# A nanobody against the isomerase mll1393

Our target is mll1393, an uncharacterized isomerase from Mesorhizobium japonicum. The site is mostly loops, with a helical stretch alongside.

Target sequence: MQTRNYLLYDVFTTERLAGNPLAVVLDCKGLDTIAMQAIAREFNLSETVFVLPPDNPKHKNRIRIFTPDYEMPFAGHPTVGSAIALAELAGESGAGIFVLEENIGPVRCAVSRHDGAAFAEFDLAKLPEPLQLEADPQAIGAALGLAPHEIGFENHRVAFWSAGVPYVTIPVANLEAAGRIRLDNQAWSELAPRKSEWAFASPYVYCRETVNHESAFHVRMIVPGTPSYEDPATGSAAAAFAGAIMHFDAPTDGISQLWIEQGLEMGRPSRIRLELTVQGGKLASARIGGHAVKVADGKLFI

Starting nanobody: ELQLVESGGGLVQAGGSLTVSCAASGFTFQQNAMGWSRQAPGKERELVAGEGSGGRTYYADTVKGRFTISRDNAKNTLYLQMNSLKPEDTAMYYCARDNWGRYAYPRFDYWGQGTQVTVSG

On the target, the helical stretch carries Asn185, Gln186, Ser189 and Glu190. The loops supply Arg194 through Phe200, Pro224 through Pro227, and Asp69 with Tyr70. Numbering is sequential along each chain, with no antibody scheme.

Each variant edits the working design, meaning the best nanobody so far, and is compared with it. All structures and outcomes are model predictions, untested by experiment.

## The long side chains of CDR2 and CDR3

We begin with Arg56 to Thr and Asp98 to Tyr. Arg56 rests against target Glu197, while Asp98 grazes target Arg194 and Trp198. For this pair, predicted binding is far lower. The nanobody sits elsewhere, with both new residues against target Ile255, and we can't say which edit displaces it.

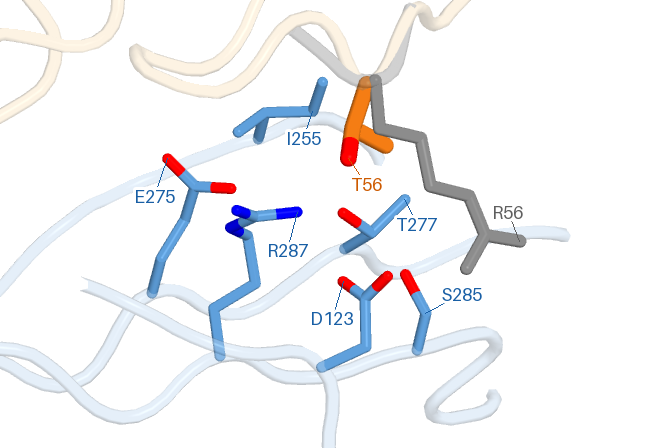
Arg56 to Thr near target Ile255, with the old binder overlaid on the new pose; old side chains are gray, new ones orange and target residues blue. These views use one predicted model apiece and draw its polar contacts as dashes; the text counts only contacts that most of the models share.

Next come Tyr105 to Met and Tyr110 to Asn. Tyr105 lies against target Asp69 and Tyr70, hydrogen bonding to the aspartate; Tyr110 bonds to the backbone of target Thr226. So here's the deal with this variant: it is predicted to bind far worse. No reliable pose emerges. Losing two hydroxyl groups may matter, but their effects are entangled.

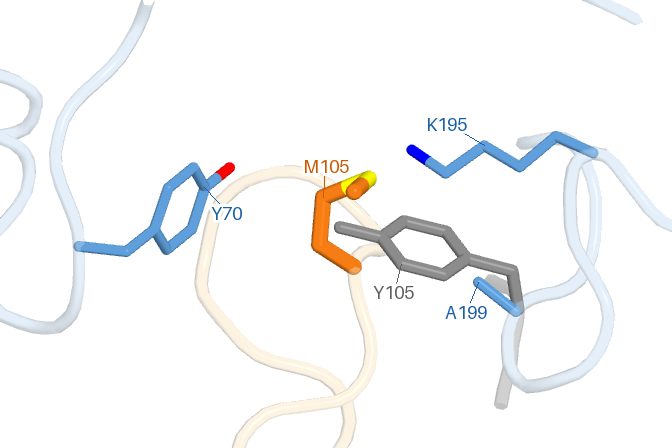
Tyr105 to Met near target Tyr70, Lys195 and Ala199, with the old binder overlaid on the new pose.

Now take Arg56 to Ala with Tyr105 to Ile, changing the partners of target Glu197 and of target Asp69 and Tyr70. Following these edits, the modelled complex is far less stable. Its geometry is too uncertain for contacts to explain why.

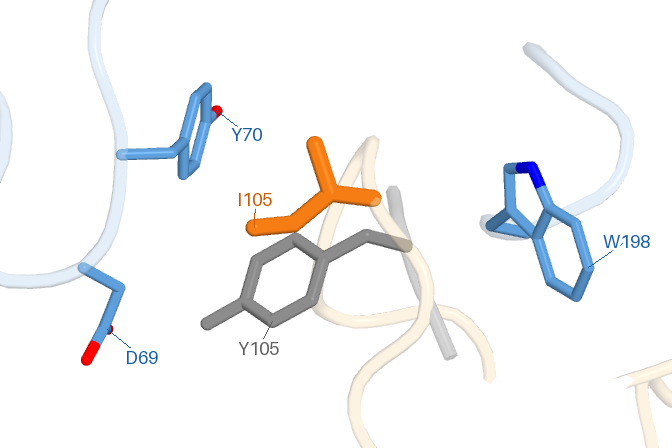
Tyr105 to Ile beside target Asp69, Tyr70 and Trp198.

Arg102 to Lys comes alone, replacing a residue that hydrogen bonds to the backbone of target Pro227. This edit is likely a large setback, and the nanobody finds no convincing placement. Both residues are positive, so arginine's reach or its broad hydrogen-bonding tip probably matters. The starting sequence remains our working design.

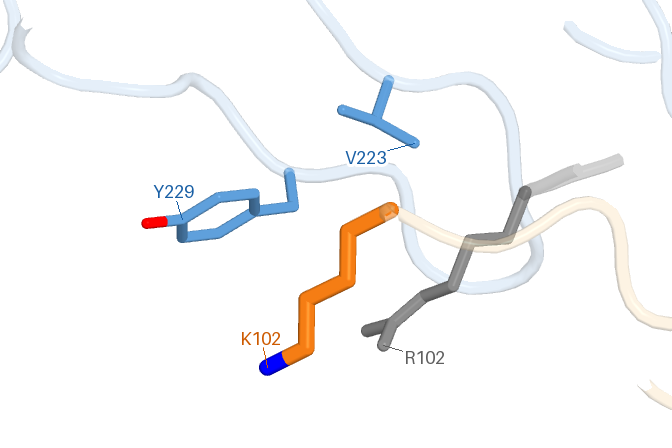
Arg102 to Lys near target Val223 and Tyr229, with the old binder overlaid on the new pose.

In CDR2, we pair Glu51 to Ile with Arg56 to Ser. Glu51 only brushes target Trp198, and Arg56 leans on target Glu197. Predicted affinity goes up, and both edits enter the working design. Ile51 remains marginal, while Ser56 hydrogen bonds to Glu197 through both backbone and side chain. Those bonds may help, as may removing a negative charge at position 51.

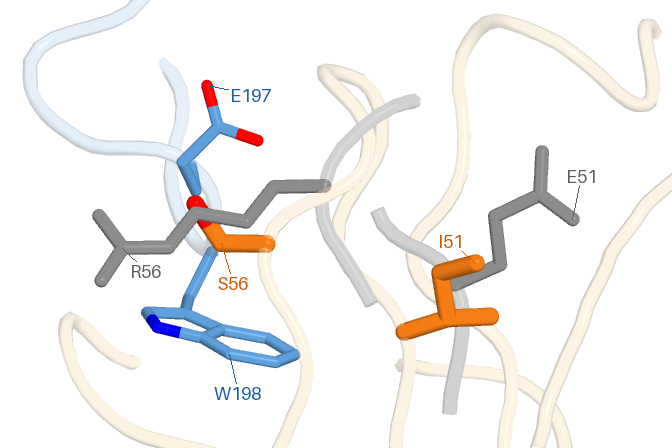
Arg56 to Ser and Glu51 to Ile, with target Glu197 and Trp198.

## The target helix and the loop that follows it

Consider Gln31 to His with Tyr105 to Phe. Gln31 touches target Ser189, and Tyr105 still meets target Asp69 and Tyr70. For these edits, computed binding is far lower. Phenylalanine lacks the hydroxyl that bonds to Asp69, but without a trustworthy pose, the cause stays open.

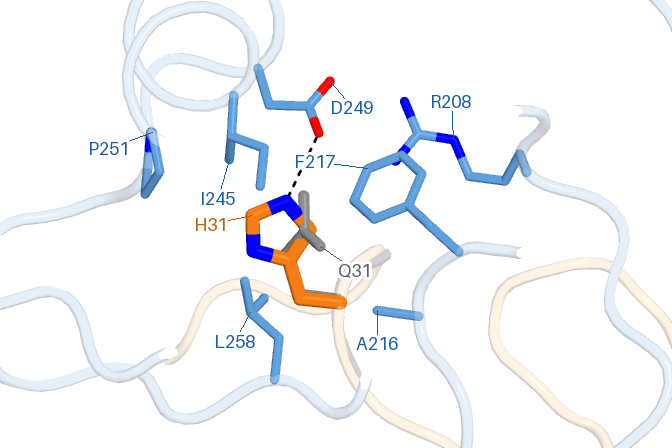
Gln31 to His near target Arg208, Phe217 and Asp249, with the old binder overlaid on the new pose.

The next variant combines Gln31 to Arg with Ala104 to Asp. Gln31 touches target Ser189, while Ala104 skims target Lys195, Ser196, Trp198 and Ala199. Here's the deal: it is predicted to bind better, and we keep both edits.

Arg31 hydrogen bonds to the target backbone at Ser189 and Ala192, lies against target Phe200, and bonds through its own backbone to target Arg194. Asp104 contacts target Lys195 and Ala199 and bonds to Ser196. Arginine suits the exposed carbonyls at a helix end, and aspartate suits a neighboring lysine, so either could contribute.

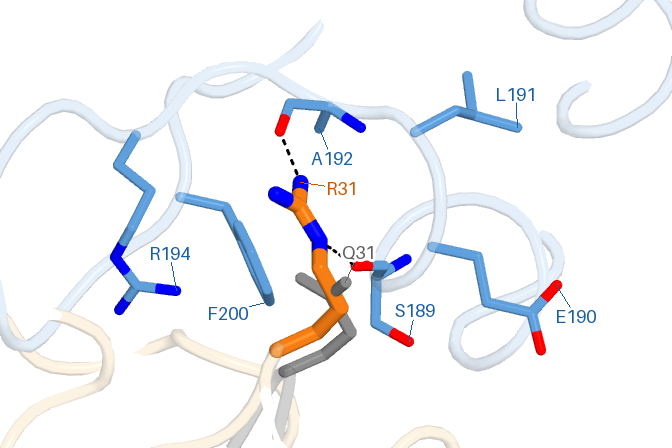
Gln31 to Arg among target Ser189, Ala192, Arg194 and Phe200.

## The middle of CDR3 and the CDR2 edge

Now we have Asp98 to Tyr, Trp100 to His and Asp104 to Gln. On the target, Asp98 grazes Trp198; Trp100 covers Asn185, Gln186, Ser189 and Gly225; and Asp104 holds Lys195, Ser196 and Ala199. Following these edits, the predicted complex is far less stable. The pose shifts: Tyr98 meets target Trp198, His100 makes only glancing contact, and Gln104 moves to target Leu45, Ser46 and Tyr229. Binder Asn99 also loses its hold, so the damage appears distributed.

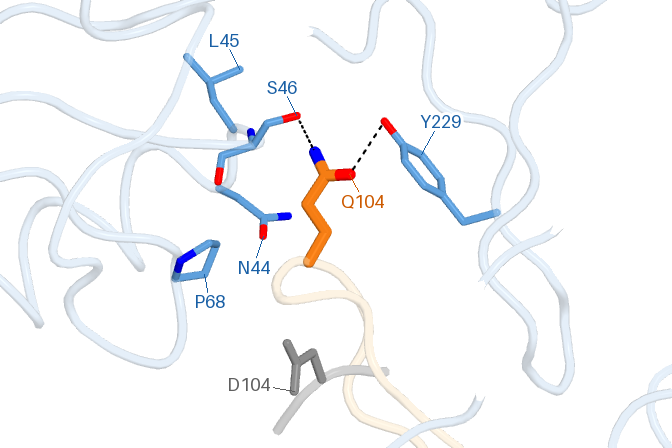
Asp104 to Gln near target Leu45, Ser46 and Tyr229, with the old binder overlaid on the new pose.

What about Ser56 to His with Asn99 to Thr? Ser56 contacts target Glu197; Asn99 touches target Gly225 and bonds to the Thr226 backbone. This pair is likely a wash, and we leave it behind. Thr99 loses that bond, while His56 adds contact with target Trp198 and CDR1 gains bonds to the helix, perhaps compensating.

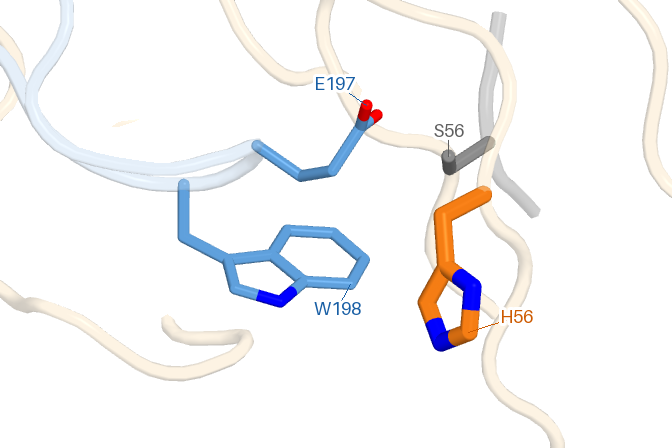
Ser56 to His beside target Glu197 and Trp198.

Next are Ile51 to Val, Asn99 to Ser and Trp100 to His. The old residues respectively brush target Trp198, hold target Gly225 and Thr226, and span from the helix to Gly225. Predicted affinity drops sharply. Val51 and Ser99 hardly reach the target. His100 bonds to Thr226 but gives up target Gln186 and Ser189, suggesting that new hydrogen bonds needn't repay lost packing.

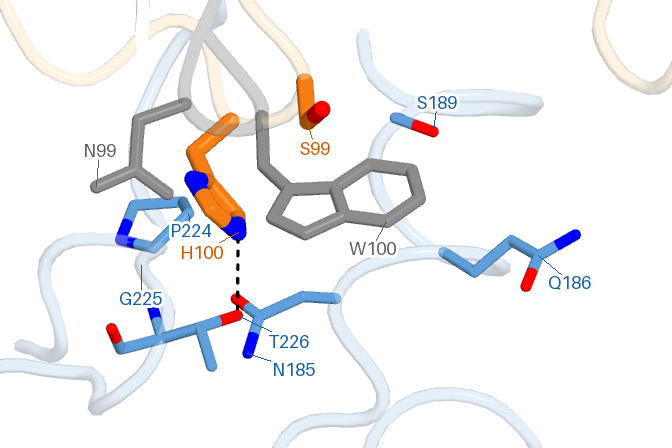
Trp100 to His and Asn99 to Ser, with target Asn185, Ser189, Gly225 and Thr226.

Then come Gln30 to Asn, Gly52 to Ser and Trp100 to Tyr. Gln30 has no lasting contact, Gly52 skims target Glu197 and Trp198, and Trp100 spans from the helix to target Gly225. For this trio, predicted binding is slightly higher, and all three carry forward.

Asn30 stays unengaged, Ser52 settles against Glu197 and Trp198, and Tyr100 trades target Ser189 for Thr226. Binder residues 54 through 56 lose backbone bonds to Glu197, which may limit the gain.

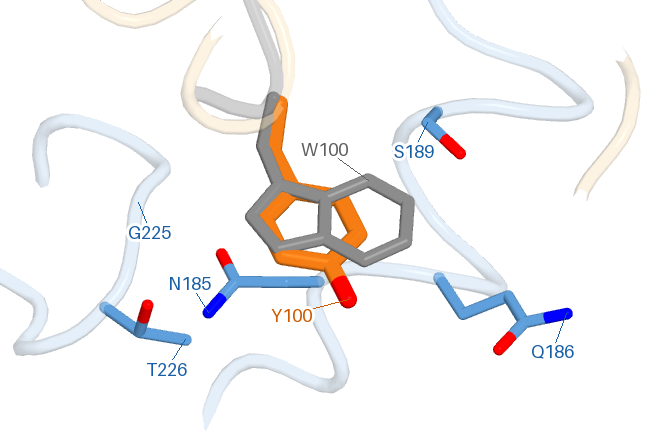
Trp100 to Tyr among target Asn185, Gln186, Ser189, Gly225 and Thr226.

Now try Tyr100 to Trp with Gly101 to Asn. Tyr100 touches target Asn185, Gln186, Gly225 and Thr226, and Gly101 pairs backbone to backbone with target Phe200. The deal here is far worse predicted binding. Trp100 regains target Ser189, but Asn101 bonds to the backbone of target Trp198 in place of Phe200. Since earlier working designs accommodate tryptophan, suspicion falls on losing glycine, whose small size may permit that backbone pairing.

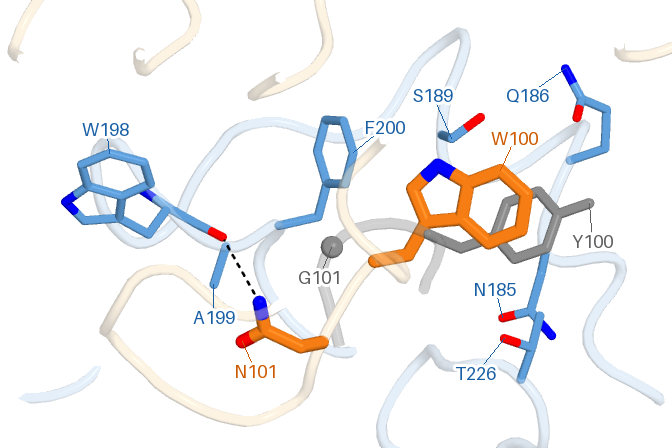
Tyr100 to Trp and Gly101 to Asn, with target Ser189, Trp198, Phe200 and Thr226.

## The acidic residues and the Thr226 loop

We turn to Ser56 to Phe with Tyr105 to Ile. Ser56 bonds to target Glu197, and Tyr105 engages target Asp69 and Tyr70. Following these edits, the modelled complex is about equally stable, so the working design stands. Phe56 lies against target Glu197 and Trp198, while Ile105 keeps only Tyr70. The tyrosine's bond to Asp69 thus seems dispensable here, perhaps because other contacts compensate.

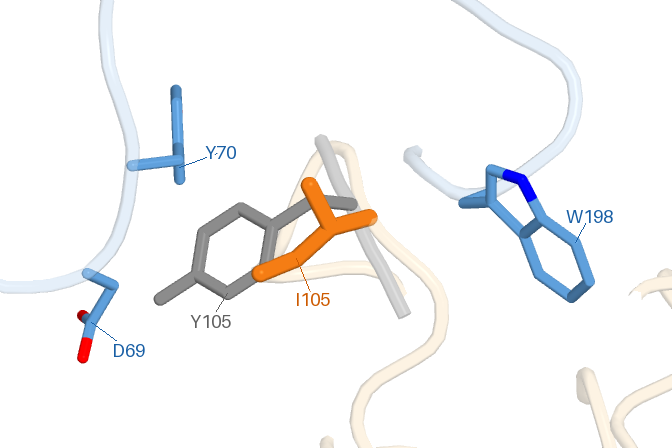
Tyr105 to Ile with target Asp69, Tyr70 and Trp198.

Take Thr28 to Lys with Asn99 to Glu. Thr28 hydrogen bonds to target Glu190, and Asn99 touches target Gly225 and bonds to Thr226. This variant is likely a setback. Lys28 touches Glu190 without bonding, Glu99 has no consistent partner, and binder Arg102 loses its bonds to the target backbone. A looser hold on that loop plausibly contributes.

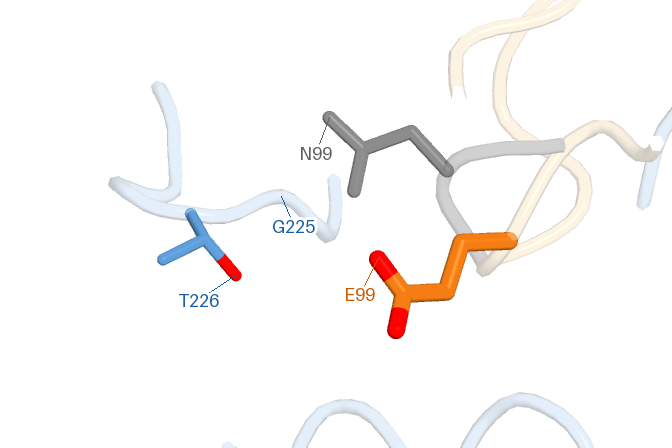
Asn99 to Glu near target Gly225 and Thr226.

## The interface as a whole

The best design carries Gln30 to Asn, Gln31 to Arg, Glu51 to Ile, Gly52 to Ser, Arg56 to Ser, Trp100 to Tyr and Ala104 to Asp. It is predicted to bind far better than the start, with a confidently modelled interface.

Its sequence: ELQLVESGGGLVQAGGSLTVSCAASGFTFNRNAMGWSRQAPGKERELVAGISSGGSTYYADTVKGRFTISRDNAKNTLYLQMNSLKPEDTAMYYCARDNYGRYDYPRFDYWGQGTQVTVSG

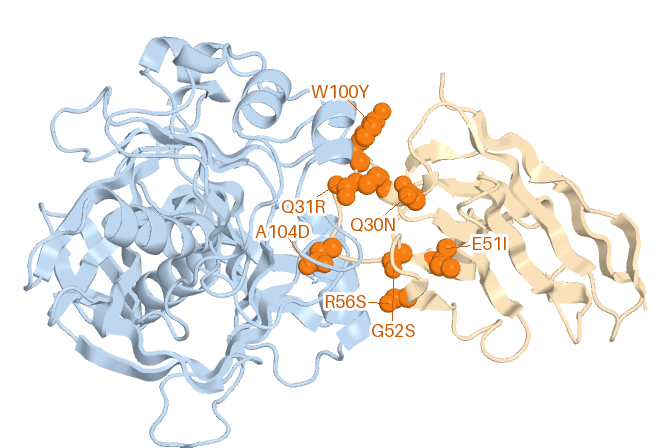
The final complex, with the target pale blue, the binder pale orange and side chains that differ from the start as orange spheres.

So what does this target want? The predictions favor hydrogen bonds to its exposed backbone, made by binder Arg31, Asn99, Gly101 and Arg102. They favor tyrosine or tryptophan at binder position 100 against the helix, aspartate at 104 beside target Lys195, and serine at 52 against target Glu197 and Trp198, though these preferences come from combined edits. Binder position 56 appears more permissive, accepting serine, histidine or phenylalanine, and tyrosine is the safer choice at 105, although isoleucine passes in one setting.

The predictions argue against lysine at binder position 102 and, less directly, against tyrosine at 98, glutamate at 99, histidine at 100 and replacing Gly101.